Tuning a nanobody against an anti-sigma factor

The target is an anti-sigma factor from Actinomycetota: MSEPVTLRFPAHASNVALARTTAATLAARLDFTIDQVEDARLAIDEAVSHLITGGDELITCSFTLSDTELRMVVTSTAEHAALPDPEGFGWIVMRALVDDVRAEDIDGLVTLTLLMRGLEPAGA

The starting binder is a 116-residue nanobody: QLQLVESGGGLVQAGGSLRLSCTASGSRSLYGWFRQGPGKEREFVAYIDLIKGETYYADSVKGRFTISRDNAKNTLYLQMNSLKSEDTAVYYCAAYNKYGGGEDVWGKGTRVTVSS

Computed backbone of the complex, before any changes:
Amino acid sequence: MSEPVTLRFPAHASNVALARTTAATLAARLDFTIDQVEDARLAIDEAVSHLITGGDELITCSFTLSDTELRMVVTSTAEHAALPDPEGFGWIVMRALVDDVRAEDIDGLVTLTLLMRGLEPAGA
Amino acid sequence: QLQLVESGGGLVQAGGSLRLSCTASGSRSLYGWFRQGPGKEREFVAYIDLIKGETYYADSVKGRFTISRDNAKNTLYLQMNSLKSEDTAVYYCAAYNKYGGGEDVWGKGTRVTVSS
């Protein structure tokens, strides 16, 4: 089991690009298609954007690569942040971009988990 | 208060085209088209990020549908070509501010029926 790649940054819109670039780089390492790399970028952008506050809170993004799977876990130090609205624009977009998305409130902290699976290697 | 009004829906034969319009009474940074087919959940069709100037499409419509915007008219468009029966749905325009700038806004929808 590989160690996750972890980013931690203030919950400011200017920092979302760090998460996008990291997701794209890691998706490319798993030989995701160009479309899947773009899907990963957009999905993490939406997940992190949900947790932006402009205040002193810190957002943590953890990226785990396993075989052909990219797992992205996003949380913040903000207490009592709202869960995404399951009928909202952002949630519907995230569900369209990834193979599984989960939002949980654990002790008042919101955690978003996004899972993407690559295609079988060429010749499979 | 932002309001979105869709138009352009109707009955069309498979292989045909339609252009949907969505007129907004204000502005947001993200606009999208969504649809809900009979007995199905609402699904994403296309969106445009006006800040980054980027567009994205669901796999099922890539190459057939084009989202665009006329900023002077504050109008969002969805050009739908090579229509298939599975494109039959109520199409919704939606607007969203990235980074927590208010609630999502949805139109009432316009019906598209694709007949064989």
């Amino acid at each position: 089991m590989s160690e996750p790649v972890t980013l931690r940054f203030p919950a400011h819109a200017s920092n979302v690009a760090l998460a996008r670039t990291t997701a794209a780089t890691l998706a490319a390492r798993l030989d995701f298609t160009i479309d899947q790399v773009e899907d990963a970028r957009l999905a993490i952008d939406e997940a992190v954007s949900h947790l932006i506050t402009g205040g002193d809170e810190l957002i943590t993004c953890s990226f785990t690569l396993s075989d052909t799977e990219l797992r992205m876990v996003v949380t913040s130090t903000a207490e009592h942040a709202a869960l995404p609205d399951p009928e909202g624009f952002g949630w519907i977009v995230m569900r369209a971009l990834v193979d599984d998305v989960r939002a949980e409130d654990i002790d008042g902290l919101v955690t978003l988990t996004l899972l993407m699976r690559g295609l079988e290697p060429a010749g499979a | 208060q932002l309001q979105l009004v869709e138009s352009g829906g109707g009955l069309v034969q498979a292989g045909g085209s339609l252009r949907l319009s969505c007129t907004a009474s204000g502005s947001r940074s993200l606009y999208g088209w969504f649809r809900q087919g009979p007995g199905k959940e609402r699904e994403f069709v296309a969106y445009i990020d006006l800040i980054k100037g980027e567009t994205y499409y669901a796999d099922s419509v890539k190459g057939r549908f084009t989202i665009s915007r006329d900023n002077a008219k504050n109008t969002l468009y969805l050009q739908m070509n090579s229509l298939k029966s599975e494109d039959t749905a109520v199409y919704y325009c939606a607007a969203y501010n990235k980074y927590g700038g208010g609630e999502d806004v949805w139109g009432k929808g316009t019906r598209v029926t694709v007949s064989s």

The site is mostly helical. It includes an acidic stretch of the target (D35, E38, D39, D45, E46), the basic R20 and R41, a hydrophobic surface (L42, F89, I92, V93, A96, L97), and a small patch formed by A13, S49 and I52. Residues are numbered sequentially along each chain, not by an antibody scheme. All structures and outcomes here are computed rather than measured, so read each binding effect as a prediction. Each candidate is compared with the baseline, the best design so far.

The binder's Y96 hydrogen-bonds to target E46 and rests against F89. Would you estimate that Y96H improves, impairs or maintains binding? It is predicted to improve it greatly, and becomes the baseline. Histidine keeps both interactions, so the contacts alone do not explain the gain. Its smaller ring may fit the space more comfortably.

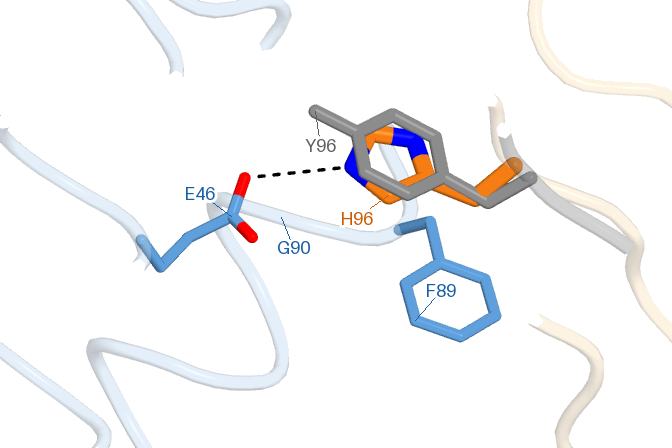
Y96H is shown near target E46, F89 and G90, with the old side chain gray, the new one orange and target residues blue. Only one of the repeated predictions is pictured each time, with dashes for its possible hydrogen bonds; some don't hold up in repeat predictions, and the text doesn't count them.

The binder's Y99 lies against target A13, S49 and I52. Can you tell whether Y99F improves affinity? Predicted affinity is steady, and the baseline stays. Phenylalanine covers the same patch, which suggests that the tyrosine hydroxyl adds little.

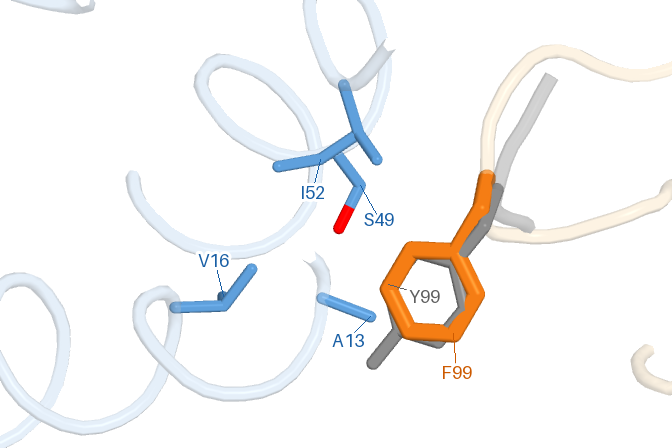
Y99F is shown beside target A13, V16, S49 and I52.

The binder's Y31 only grazes target F89. Could Y31R weaken the interaction? Yes, it is expected to, so Y31 stays. Arginine makes fuller contact with F89, but among other shifts, binder K52 loses its salt bridge to target D45. That loss, or placing a charge beside a hydrophobic ring, may be the cost.

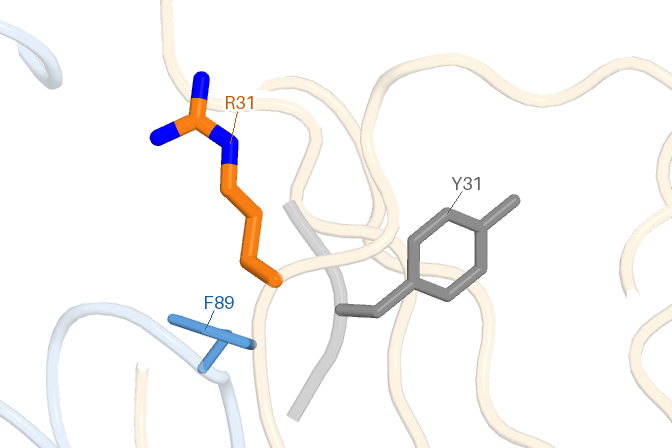
Y31R is shown next to target F89.

The binder's H96 touches target F89 while hydrogen-bonding to E46. Would one anticipate that H96W binds less well than the baseline? Yes, predicted binding is far weaker, and histidine remains. The model cannot place this candidate reliably, so there are no new contacts to read. Tryptophan's double ring is plausibly too large.

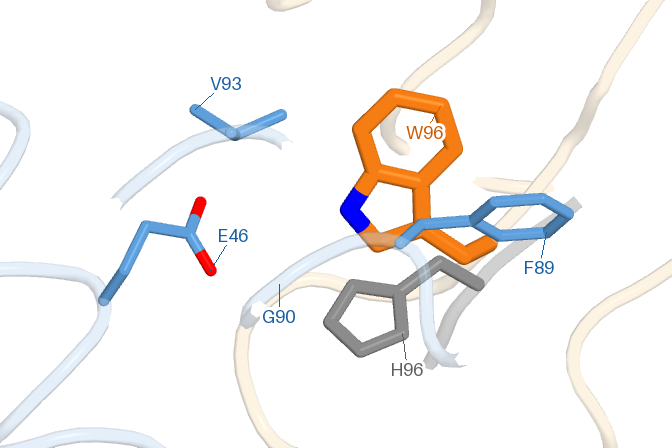
H96W is shown with target E46, F89, G90 and V93.

In the baseline, binder Y56 leans on target E38 and L42. Does Y56M strengthen binding? No, predicted binding stays about the same, and the mutation is not kept. Methionine touches target L42 and L97, apparently exchanging one packing arrangement for another of similar worth.

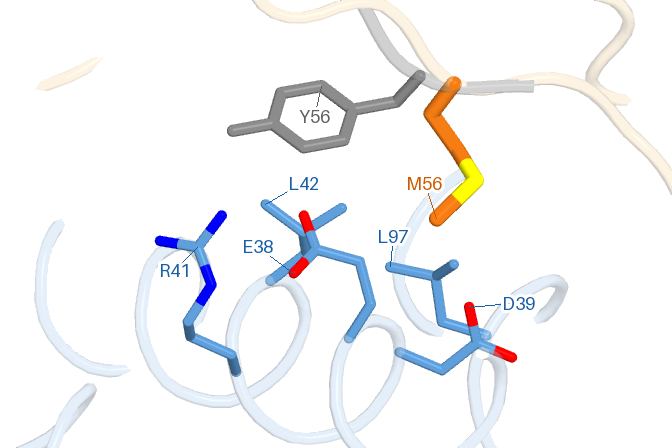
Y56M is shown among target E38, D39, R41, L42 and L97.

The ring of binder Y99 still covers target A13, S49 and I52. Is Y99K likely to improve, impair or maintain binding? It is predicted to impair it, and is set aside. Lysine merely brushes S49. Since phenylalanine serves as well as tyrosine, this uncharged patch seems to prefer a ring to a flexible, charged chain.

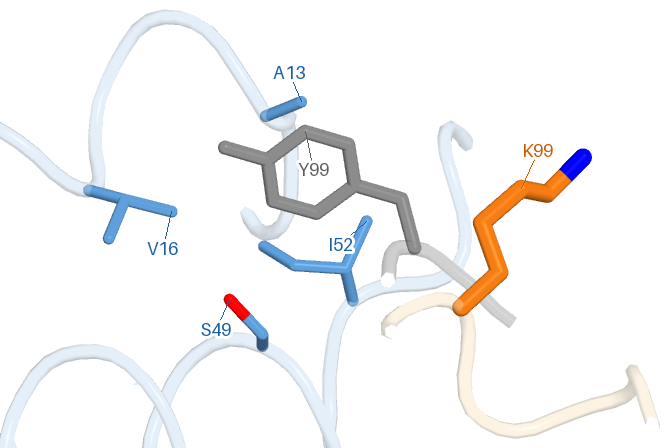
Y99K is shown beside target A13, V16, S49 and I52.

The binder's D104 sits against target F89 and hydrogen-bonds to its backbone. Would you say that D104W improves affinity? No, predicted affinity drops sharply, and D104 stays. No dependable bound structure emerges. Tryptophan cannot accept a hydrogen bond as aspartate does, and its bulk may also crowd the target's nearby loop.

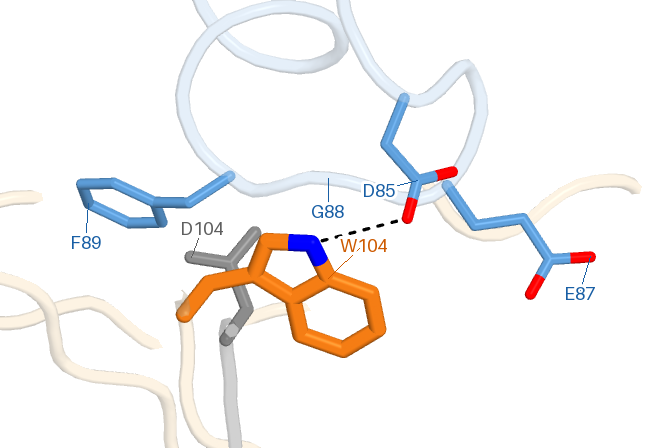
D104W is shown near target D85, E87, G88 and F89.

The binder's K52 forms a salt bridge with target D45 but lies near the similarly charged R20. Could K52E weaken the interaction? Unlikely; it is predicted to strengthen it, and joins Y96H in the baseline. Glutamate gives up D45 and pairs with R20. Turning a repulsion into an attraction probably outweighs the lost bridge.

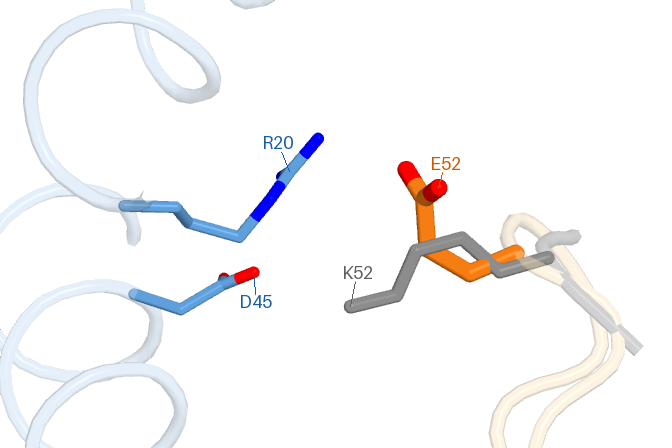
K52E is shown with target R20 and D45.

The binder's L30 is in contact with target F89. Would one expect L30I to bind less well? No, comparable binding is expected, and the baseline is unchanged. Isoleucine also meets F89, as suits a swap between similar hydrophobic residues. Shifts elsewhere, including a hydrogen bond from binder Y56 to target R41, bring no evident net benefit.

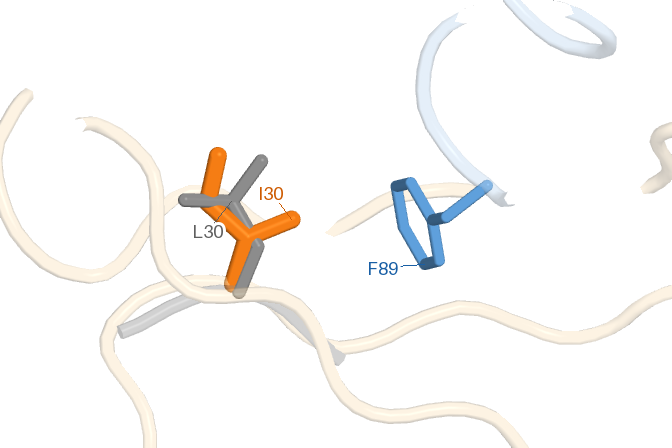
L30I is shown next to target F89.

The binder's D104 still holds the backbone of target F89 by a hydrogen bond. Does D104M, with its flexible nonpolar chain, strengthen binding? No, computed binding gets much weaker, and the candidate is dropped. Methionine lies against target G88 and F89 without that bond, and binder H96 loses its own hydrogen bond to target E46. New contacts elsewhere, including a bond from binder Y47 to E46, apparently cannot compensate.

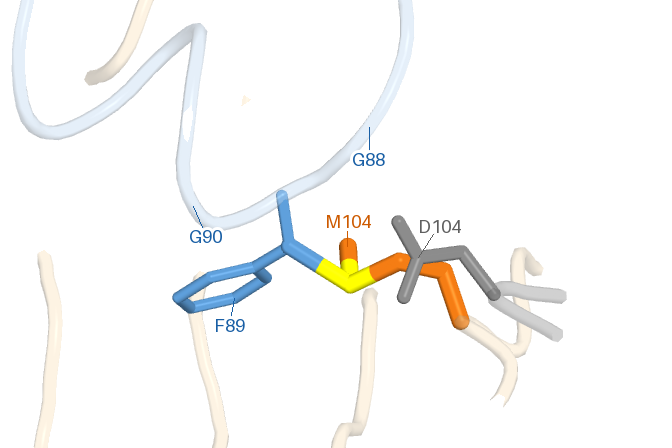
D104M is shown near target G88, F89 and G90.

The binder's E52 pairs with target R20, while its H96 bonds to target E46 and touches F89. Would you estimate that E52K + H96F improves, impairs or maintains binding? The pair is expected to impair it severely, and neither mutation is kept. The modeled complex is too uncertain to give contacts. Lysine may restore the repulsion with R20, and phenylalanine cannot make histidine's hydrogen bond, but their shares of the loss cannot be separated.

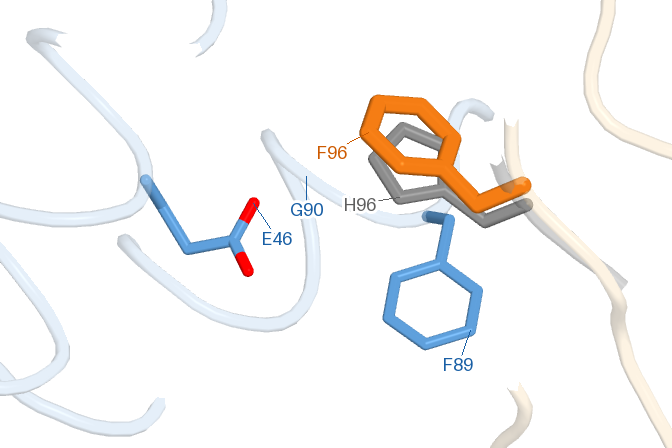
H96F is shown with target E46, F89 and G90.

The binder's Y56 rests on target E38 and L42. Can you tell whether Y56K improves affinity? Predicted affinity does improve, and the baseline now carries K52E + Y56K + Y96H. Lysine forms salt bridges with target E38 and D39 while its carbon chain lies along L42 and L97. Methionine reaches those same leucines without a gain, so the positive charge is the likely advantage.

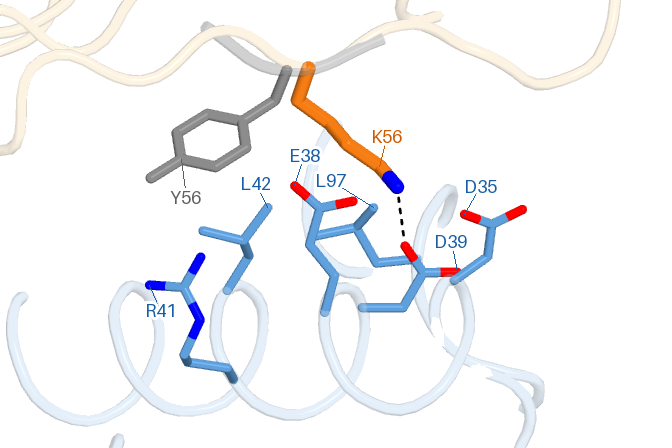
Y56K is shown among target D35, E38, D39, R41, L42 and L97.

In this baseline, binder D104 retains its hydrogen bond to the backbone of target F89. Could D104L weaken the interaction? Yes, it is predicted to weaken it greatly, so aspartate remains. Leucine touches target G88 and F89, but the backbone bond disappears. Binder H96 also loses hold of target E46, and binder F44 of target V93. The parallel with methionine suggests that D104 helps position its neighbors in the interface.

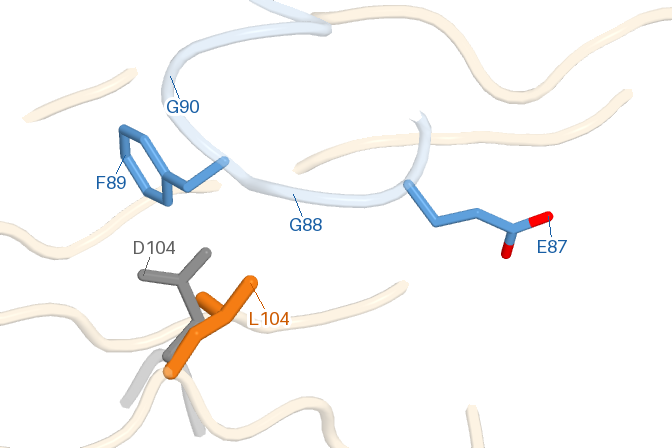
D104L is shown near target E87, G88, F89 and G90.

The binder's L30 meets target F89, and its Y99 covers target A13, S49 and I52. Would L30Y + Y99F be expected to bind less well than the baseline? No, it is predicted to bind better, and both mutations enter the baseline. F99 keeps the same patch, while Y30 has no lasting contact with the target. Among other shifts, binder K56 gains a salt bridge to target D35, and binder E52 loses its bridge to R20. Y99F alone is neutral in an earlier baseline, which hints at a role for Y30 or the combination, but the contacts offer no clear explanation.

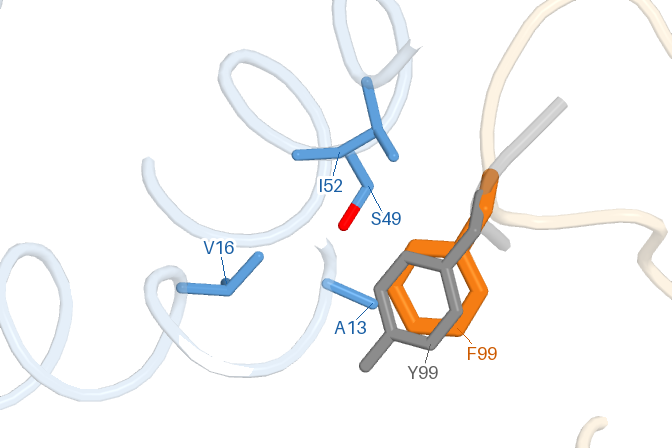
Y99F, one of the paired mutations, is shown beside target A13, V16, S49 and I52.

The binder's H96 now nestles against target E46 and F89, still hydrogen-bonded to E46. Does returning to tyrosine with H96Y strengthen binding? No, predicted binding gets far weaker, and H96 stays. Tyrosine keeps those contacts and adds target G90, but binder Y47 loses target L42 and binder K56 loses its bridge to D35. The larger ring may nudge the nanobody out of its preferred position.

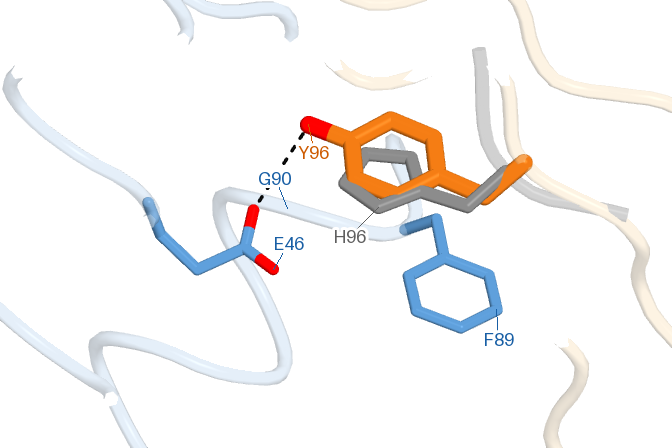
H96Y is shown with target E46, F89 and G90.

The binder's small A94 sits directly against target F89. Would you say that A94W improves affinity? No, predicted affinity falls steeply, and alanine is retained. The model finds no trustworthy bound arrangement. Tryptophan may fill the space that F89 needs.

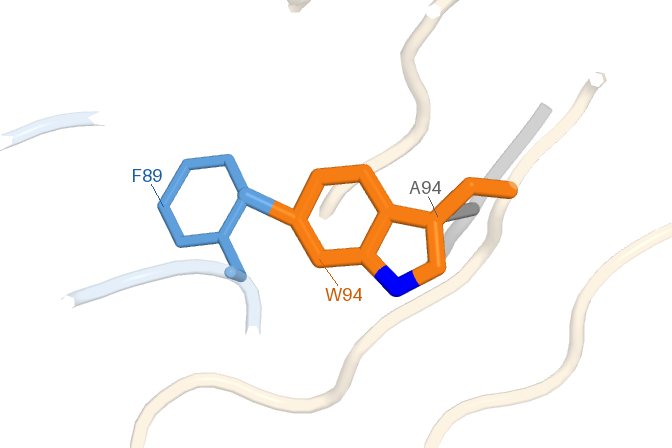
A94W is shown next to target F89.

That leaves the methyl group of binder A94 touching target F89. Could A94Y, with a single ring, improve affinity? No, computed affinity again drops greatly, and the baseline holds. This candidate's placement is also uncertain, but the two results together suggest that there is no room for an aromatic side chain here.

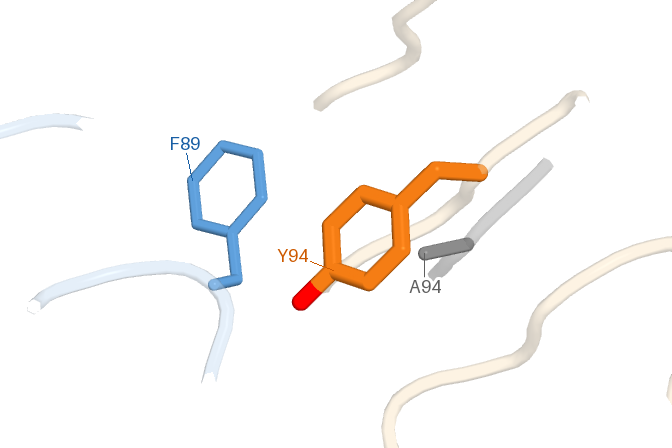
A94Y is shown next to target F89.

The best design overall carries L30Y + K52E + Y56K + Y96H + Y99F. Its interface is modeled with confidence, and it is predicted to bind far better than the start.

Its sequence is: QLQLVESGGGLVQAGGSLRLSCTASGSRSYYGWFRQGPGKEREFVAYIDLIEGETKYADSVKGRFTISRDNAKNTLYLQMNSLKSEDTAVYYCAAHNKFGGGEDVWGKGTRVTVSS

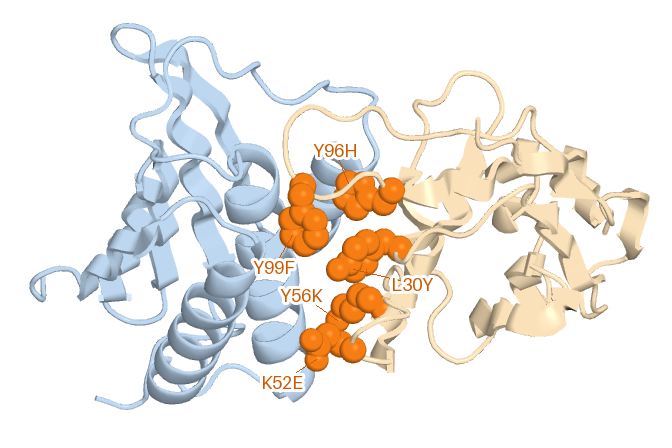
The final complex is shown with the target pale blue, the binder pale orange and the side chains that differ from the start as orange spheres.

The predictions favor a binder that surrounds target F89 without crowding it. Binder F34, Y47 and W106 supply aromatic packing there, and F44 extends the contact to target V93 and A96. Close to F89, the preferred binder residues are compact: alanine at 94, histidine at 96 to hydrogen-bond with target E46, and aspartate at 104 to hold the F89 backbone.

Farther out, the predictions favor tyrosine or phenylalanine at binder position 99 for the target's A13, S49 and I52 patch, and lysine at 56 to reach both the acidic stretch and the adjacent leucines. Binder K62 and K98 pair with target D35 and D45, respectively. Glutamate is preferred to lysine at binder position 52, near target R20, although in the final model it is binder E54 that bridges R20 and R41. Binder Y30 is supported only in combination with F99.

The changes to avoid in the binder, by these predictions, are aromatic residues at 94, rings larger than histidine at 96, hydrophobic replacements at 104, lysine at 99 and arginine at 31. Extra contact around target F89 does not by itself mean better predicted binding.